# Minibinder mutations against a Staphylococcus transposase family protein

Target, a transposase family protein from Staphylococcus: MCNDISEILGIKVKNLKITQNLGLHVHKNVQALFYEGQLTYHPSACECCGIKNDNHLIIKHGFRKTNVYMGLIFERPAYLKLKKQRFYCKACQRTFTAETPIFNPDVPSQMRSNA

Starting binder: SMLEERAIDALQEEYDRLMDRVENASPAEMRRHAAEFREEAKRIVERYIRRYRREHGSVPESEARFLRSFAERYARDGREEVKYQIAEELNQ

Co-folded model of the target and the binder:
């Protein structure tokens, strides 16, 4: 139990946890590996209005689930069912979703190994 | 506050159960689960408000108003997530 999937793949993704191995499922006519993961953190400030997160001003508010292609593991396609934490800001009354550079527009729906 | 923190944690847990229930469900079942989540979110908030009142003798009215409004927002987000999941099923 000394390594997680991220370490095995050489992926360094801050705030990402692989929470479950969902096993093999048929996807697009091939067997693929499916994992479940969670992307969450304690926001230091609201991404919408910039107010500092003091005294529980920013609170949890559901999830956004996405599927992320992780490449091949043991010659099989691998997918991560990713739960991204959503947040609500009491100050501006807007919501926002946890993000990481790996899932931004420049690297959509893929997980990449970075050094 | 303790009232808000506990109620919000319970709402998060029920939302996670909604997401589990809609996995591999038909669109009609997914919509039914979202409607059930809306009602359960209301029950959760009222349960925590009643418990707080029993333990402390009263309830901060502004916090109760916030929680009730927040549960309604949660229900809307649950319906939107179900719409997203239905669209994902059609792509598979």
């Amino acid at each position: 139990m000394c390594n997680d999937i991220s370490e095995i793949l050489g992926i360094k993704v801050k705030n990402l946890k692989i929470t479950q191995n969902l096993g093999l499922h048929v996807h697009k006519n091939v067997q693929a590996l499916f994992y479940e993961g969670q992307l969450t953190y304690h926001p230091s400030a609201c991404e919408c209005c910039g107010i500092k997160n003091d005294n529980h001003l920013i609170i949890k508010h559901g999830f956004r689930k996405t599927n992320v292609y992780m490449g091949l593991i043991f010659e099989r396609p691998a997918y991560l069912k990713l739960k991204k934490q959503r947040f609500y800001c009491k100050a501006c009354q807007r919501t926002f979703t946890a993000e990481t550079p790996i899932f931004n527009p420049d690297v959509p729906s893929q997980m990449r190994s970075n050094a | 506050s303790m009232l808000e923190e506990r109620a919000i944690d319970a709402l998060q847990e029920e939302y996670d159960r909604l997401m589990d229930r809609v996995e591999n469900a038909s669109p009609a079942e997914m919509r039914r689960h979202a409607a059930e989540f809306r009602e359960e979110a209301k029950r959760i908030v009222e349960r925590y408000i009643r418990r707080y009142r029993r333990e402390h003798g009263s309830v901060p009215e502004s916090e109760a108003r916030f929680l009730r409004s927040f549960a309604e927002r949660y229900a809307r987000d649950g319906r939107e997530e179900v719409k997203y999941q239905i669209a994902e099923e059609l792509n598979q």

All structures and binding effects here are computed, not measured, and may be mistaken.

## Step 1

Q: What does Glu5→Asp do in the binder's first helix?

A: Predicted binding is essentially unchanged. Glu5 hydrogen-bonds to target His56, while the shorter aspartate only grazes it, suggesting that this bond matters little. The starting design remains the parent, the best design so far and the basis for the next mutation.

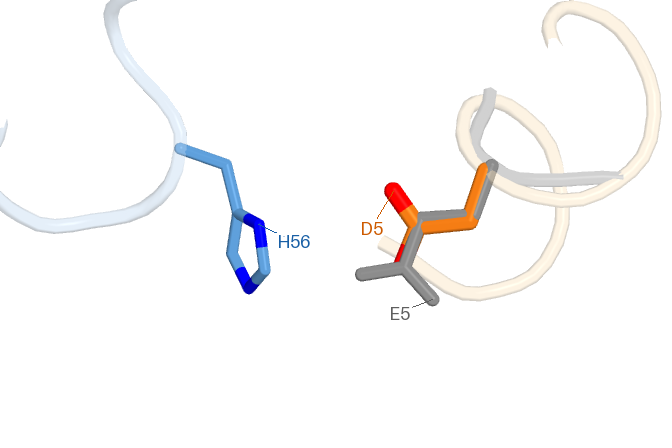
Glu5→Asp beside target His56, with the old side chain gray, the new one orange and target residues blue. Each close-up shows one of several predicted models, with close polar atoms joined by dashes; only those that persist from model to model count as bonds in the text.

## Step 2

Q: How does Glu4→Arg/Phe70→Met, in helices 1 and 3, fare?

A: Predicted affinity decreases sharply. In the parent, Glu4 forms a salt bridge with target Lys90, and Phe70 rests against target Ile59, His61 and Tyr88. The variant cannot be placed reliably on the target. Charge repulsion, loss of the ring or both could be responsible.

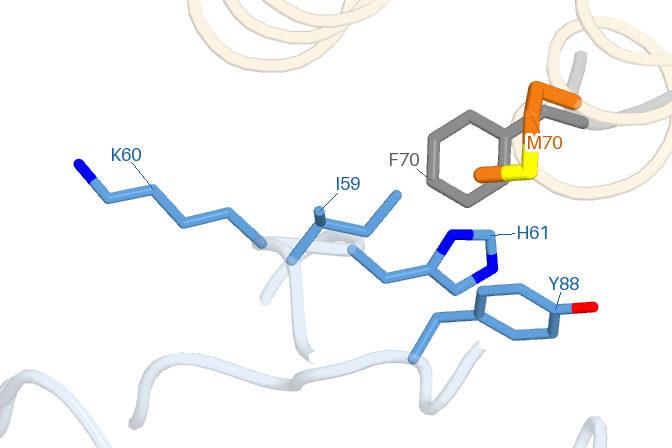
Phe70→Met among target Ile59, Lys60, His61 and Tyr88.

## Step 3

Q: What follows from Tyr15→Leu/Asp77→Asn, on the same two helices?

A: Predicted affinity is lower. Leu15 keeps tyrosine's contact with target Gly62 but loses Phe63, and Asn77 touches target His61 without aspartate's hydrogen bond. New contacts from binder Ile8 and Asp9 to target Lys60 apparently do not compensate. Either mutation could carry the cost.

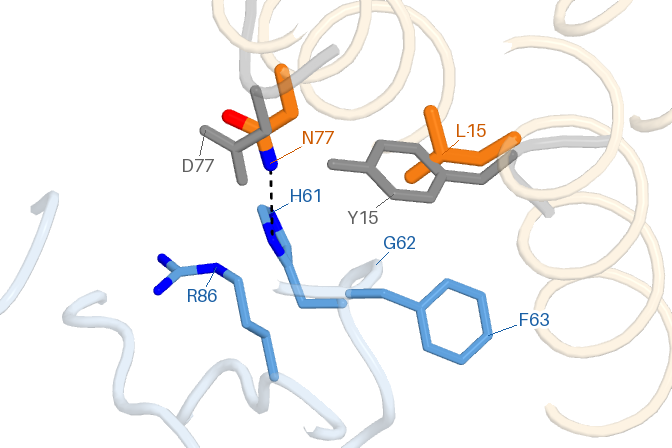
Tyr15→Leu/Asp77→Asn with target His61, Gly62, Phe63 and Arg86.

## Step 4

Q: What happens with Gln12→His/Tyr74→His, in helices 1 and 3?

A: The pair is expected to reduce affinity greatly. Both original side chains hydrogen-bond to the backbone of target Gly62, in a strand. Histidine's different reach and shape may fit poorly there, but no dependable model of the complex emerges, and the two effects cannot be separated.

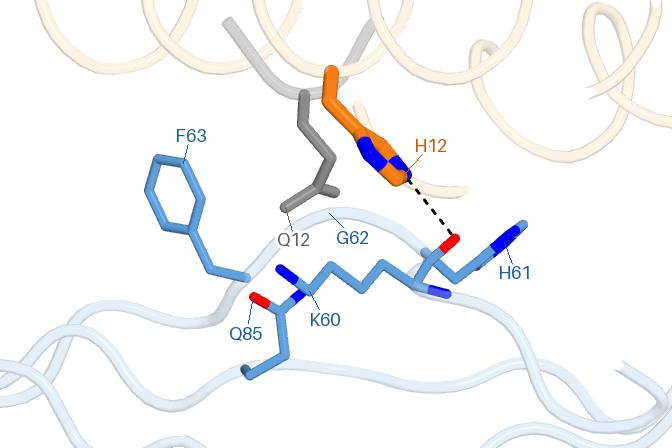
Gln12→His near target Lys60, His61, Gly62 and Phe63.

## Step 5

Q: And Tyr74→Arg alone?

A: Predicted binding is severely reduced. Tyr74 lies against target His61 and Gly62, whereas the arginine variant's binding arrangement is uncertain. A long, positive side chain may be unwelcome near target Lys60 and His61. This result alone says little about what tyrosine itself contributes.

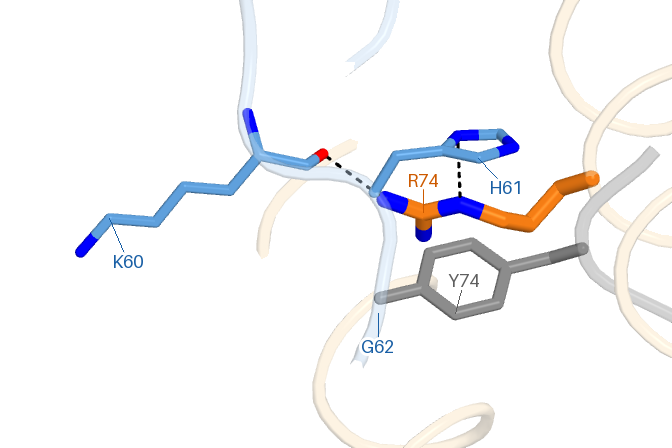
Tyr74→Arg beside target Lys60, His61 and Gly62.

## Step 6

Q: What is the effect of Arg73→Gln in helix 3?

A: Predicted affinity stays about level. Glutamine leans on target His61 and Tyr88 as arginine does, so the charge seems dispensable. Further along the helix, added contacts with target Arg64 and Lys65 bring no clear benefit. The parent is kept.

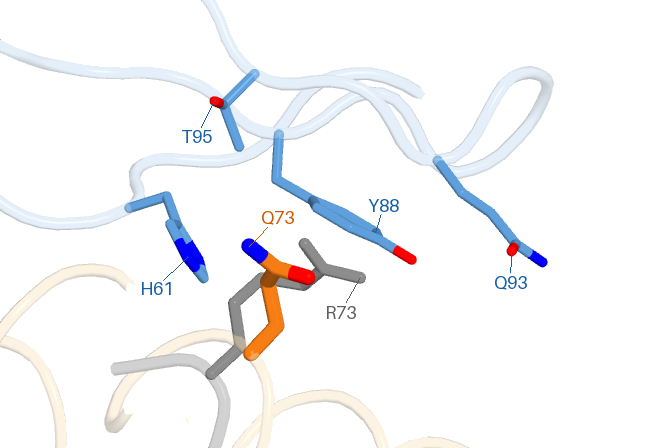
Arg73→Gln with target His61, Tyr88, Gln93 and Thr95.

## Step 7

Q: How does the binder respond to Gln85→Trp, later in helix 3?

A: There is little change in predicted affinity. Binder Gln85 has no consistent partner on the target, and tryptophan reaches target Lys65. An extra contact need not be a useful one, and the mutation is not retained.

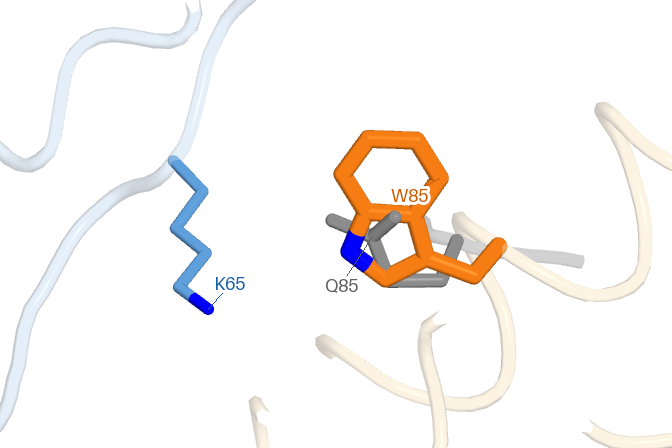
Binder Gln85→Trp next to target Lys65.

## Step 8

Q: What comes of Tyr15→Arg/Glu81→Lys, in helices 1 and 3?

A: Predicted affinity is far lower. The parent's Tyr15 covers target Gly62 and Phe63, and its Glu81 pairs with target Arg64. Both mutations bring positive charge toward an already basic surface. Repulsion is plausible, though the variant yields no trustworthy bound structure.

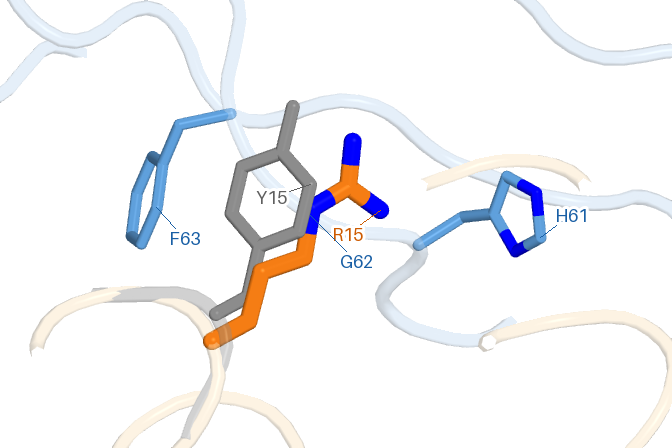
Tyr15→Arg facing target His61, Gly62 and Phe63.

## Step 9

Q: What does Gln12→Asn/Asp16→Ser do in helix 1?

A: Predicted affinity increases, and this variant becomes the parent. Gln12's hydrogen bond to target Gly62 and Asp16's salt bridge to target Lys83 disappear, and the shorter replacements only brush the Lys60–Phe63 strand. Elsewhere, binder Arg73 gains a hydrogen bond to the backbone of target Gln93, while binder Glu81 and Tyr84 settle against target Arg64. Smaller side chains may let the helices seat better, but neither mutation can be credited alone.

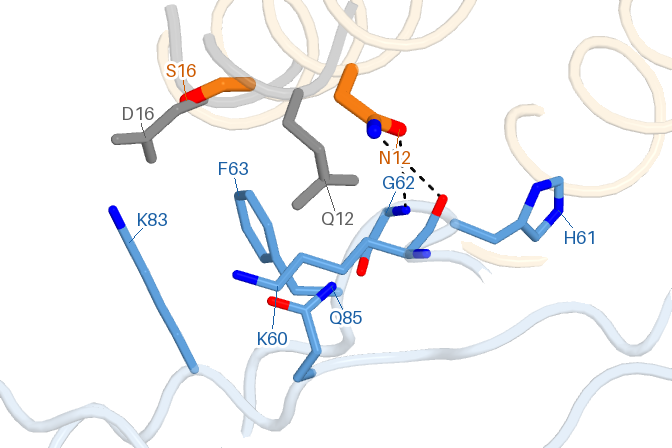
Gln12→Asn/Asp16→Ser with target Lys60 through Phe63, Lys83 and Gln85.

## Step 10

Q: How does Glu88→Asp, late in helix 3, compare with the parent?

A: Predicted binding is much the same, so Glu88 stays. Glutamate skims target Thr66, and aspartate skims Thr66 and Asn67, as might be expected at the rim of an interface.

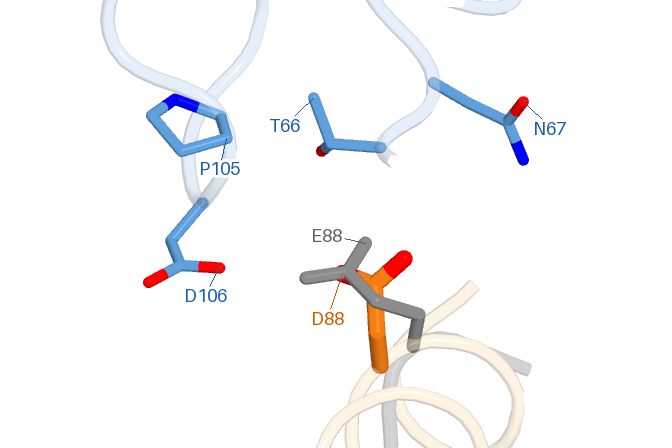
Glu88→Asp near target Thr66, Asn67, Pro105 and Asp106.

## Step 11

Q: What happens with Tyr15→Trp in helix 1?

A: This mutation is expected to enhance affinity and is carried forward. Tryptophan preserves the parent's contacts with target Gly62 and Phe63, including a hydrogen bond to the Phe63 backbone, and also reaches target Arg86. Binder Phe66 loses touch with target Tyr88, and binder Tyr74 stops packing against Gly62. A broad aromatic face probably suits this strand, consistent with the paired leucine and arginine variants.

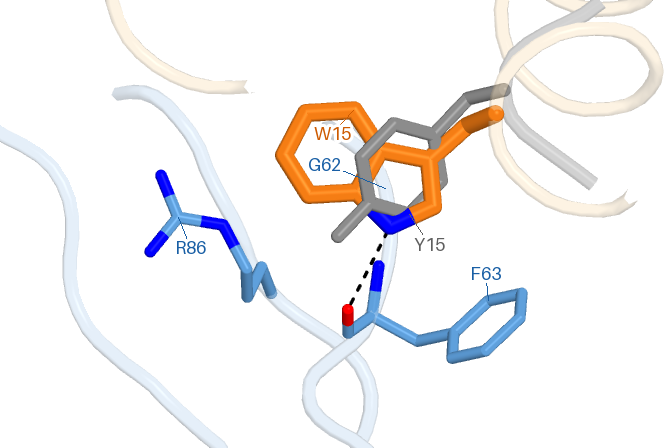
Tyr15→Trp with target Gly62, Phe63 and Arg86.

## Step 12

Q: What is the effect of Tyr74→Ala in helix 3?

A: Predicted binding is improved, and Ala74 joins the parent. Alanine gives up the hydrogen bond to the target's Gly62 backbone and most contact with His61. Binder Ile8 now meets target Ile59, and binder Asn12 meets target Lys60 and Phe63. Meanwhile, binder Trp15 and Met19 stop packing against Phe63, and binder Gln85 loses its bond to the target's Lys65 backbone.

Removing bulk may let the interface resettle in a way that histidine and arginine would not, although those were tested in an earlier parent.

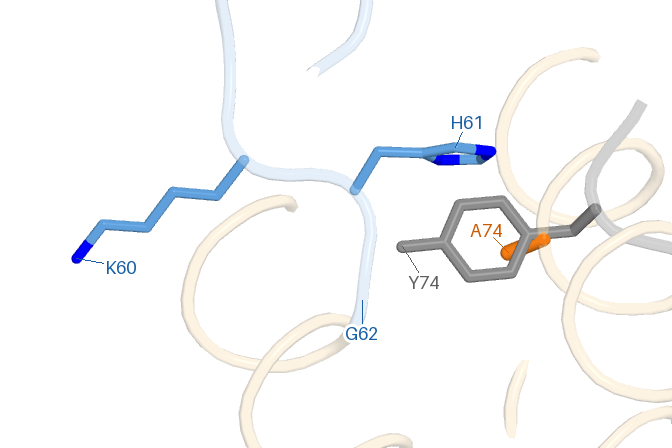
Tyr74→Ala beside target Lys60, His61 and Gly62.

## Step 13

Q: How does Ile8→Trp/Asp77→Leu, in helices 1 and 3, fare?

A: Predicted affinity decreases steeply. Tryptophan may be too large for Ile8's place against target Ile59, and leucine cannot supply Asp77's hydrogen bond to target His61. With no reliable model of the bound variant, both explanations remain tentative.

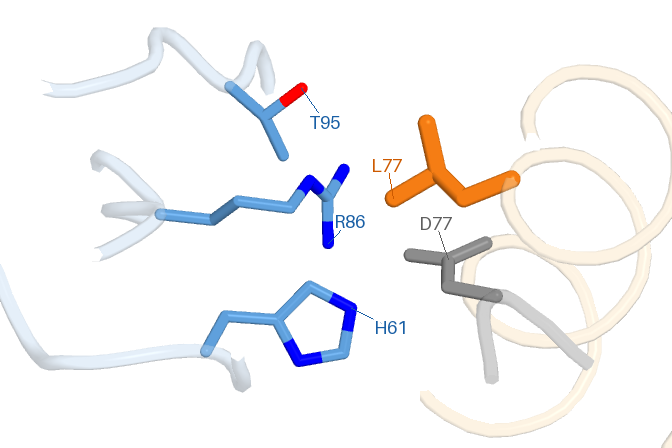
Asp77→Leu among target His61, Arg86 and Thr95.

## Step 14

Q: What does Glu23→Asp do in the loop after helix 1?

A: Predicted affinity holds roughly steady, and Glu23 remains. Either acid forms salt bridges with target Lys65 and Lys81, perhaps because flexible lysines accommodate the difference in length.

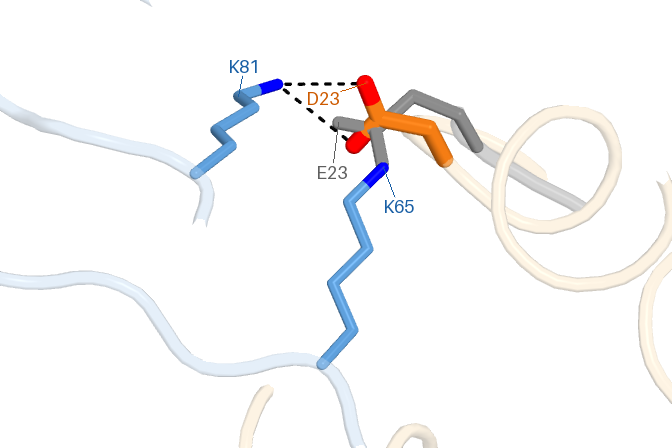
Glu23→Asp with target Lys65 and Lys81.

## Step 15

Q: What follows from Ile8→Val/Asp20→Glu in helix 1?

A: The pair leaves predicted binding about the same and is not adopted. Valine maintains the hydrophobic contact with target Ile59. Glu20 loses Asp20's salt bridge to target Lys83 but also escapes the like charge of target Glu36, so these effects may cancel. Nearby contacts shuffle, with binder Trp15 and Met19 replacing Asn12 against target Phe63.

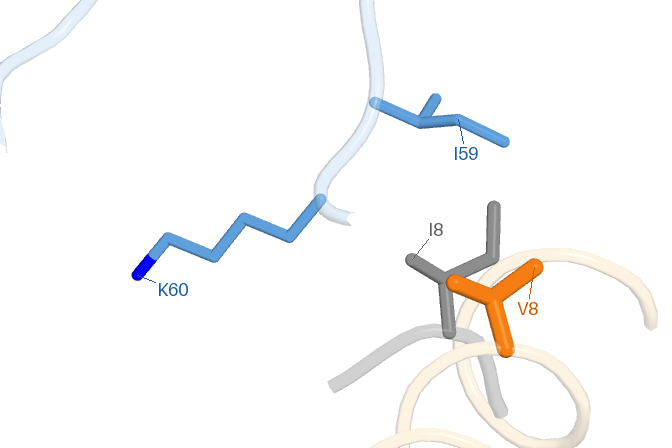
Ile8→Val next to target Ile59 and Lys60.

## Step 16

Q: What comes of Phe70→Lys in helix 3?

A: Predicted affinity is lower than the parent's. Lysine still reaches target Ile59, His61 and Tyr88, and even adds a hydrogen bond to His61. Among other shifts, binder Asn12 loses contacts with target Lys60, Phe63 and Gln85. A flexible, charged chain is probably a poor substitute for a ring on this largely nonpolar patch, so Phe70 stays.

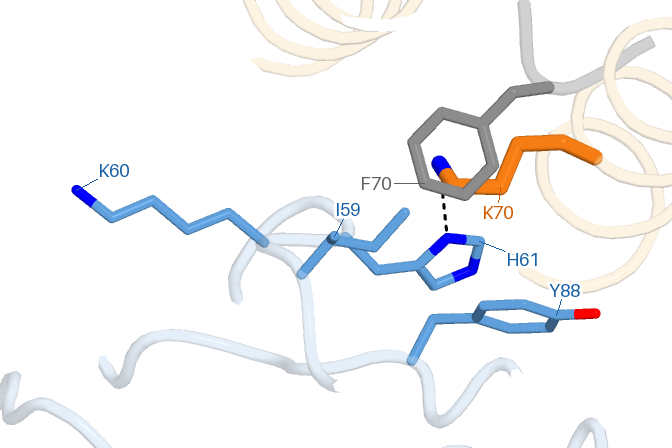
Phe70→Lys among target Ile59, Lys60, His61 and Tyr88.

## Step 17

Q: What happens with Gln92→Glu at the binder's C-terminus?

A: Predicted affinity hardly moves, and the parent is kept. The hydrogen bond to target Asn67 gives way to a glancing contact with target His27. A bond at a presumably mobile chain end may be worth little.

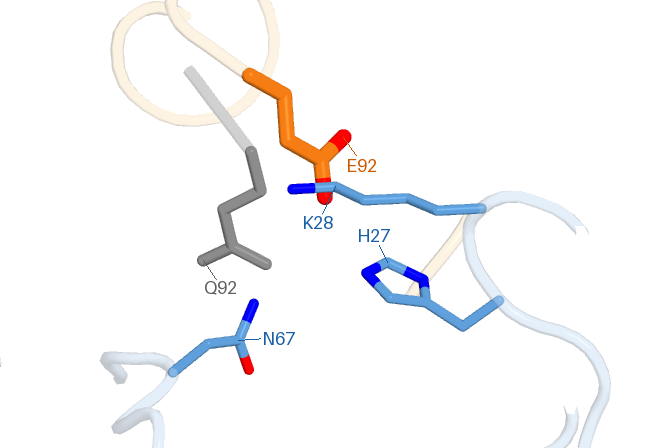
Gln92→Glu near target His27, Lys28 and Asn67.

## The resulting design

The best design comes from step 12 and carries Gln12→Asn/Tyr15→Trp/Asp16→Ser/Tyr74→Ala. Its predicted affinity is far higher than the starting binder's, and its interface is modelled with confidence.

Final binder: SMLEERAIDALNEEWSRLMDRVENASPAEMRRHAAEFREEAKRIVERYIRRYRREHGSVPESEARFLRSFAERAARDGREEVKYQIAEELNQ

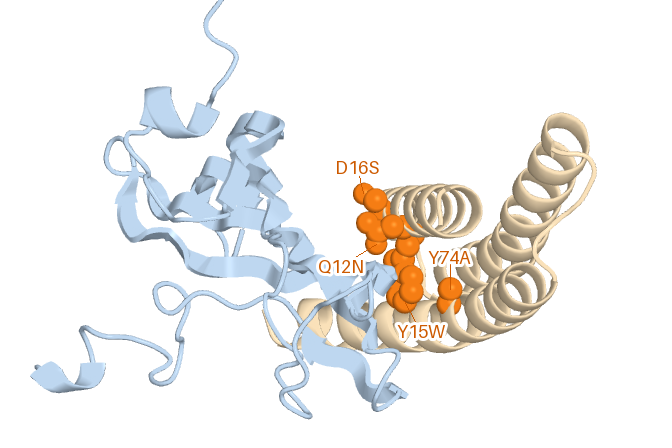
The final complex, with the target pale blue, the binder pale orange and side chains that differ from the start as orange spheres.

## What this target wants from a binder

The predictions favor aromatic cover along the target strand from Ile59 to Phe63. Binder Trp15 lies over His61 and Gly62 and hydrogen-bonds to the Phe63 backbone, while binder Phe70 covers target Ile59, His61 and Tyr88. Binder Phe66 and a modest hydrophobic residue at position 8, isoleucine or valine, also meet Ile59.

Around these, compact binder side chains are favored: alanine at 74, and asparagine at 12 together with serine at 16. In the final model, Asn12 hydrogen-bonds to target Gln85 and the Gly62 backbone, and Ser16 to target Lys83.

Binder acids complement the basic surroundings. Glu4 pairs with target Lys90, Glu23 with Lys65 and Lys81, and Glu81 with Arg64 and Arg86, while Asp77 hydrogen-bonds to His61. Binder positions 4, 77 and 81 change only in paired mutations, so their individual importance is uncertain.

The predictions argue against lysine at binder position 70 and arginine at 74. Less directly, they disfavor positive charge at 4, 15 or 81, great bulk at 8 and loss of the acid at 77. The substitutions tested at 5, 73, 85, 88 and 92 make little difference to predicted affinity.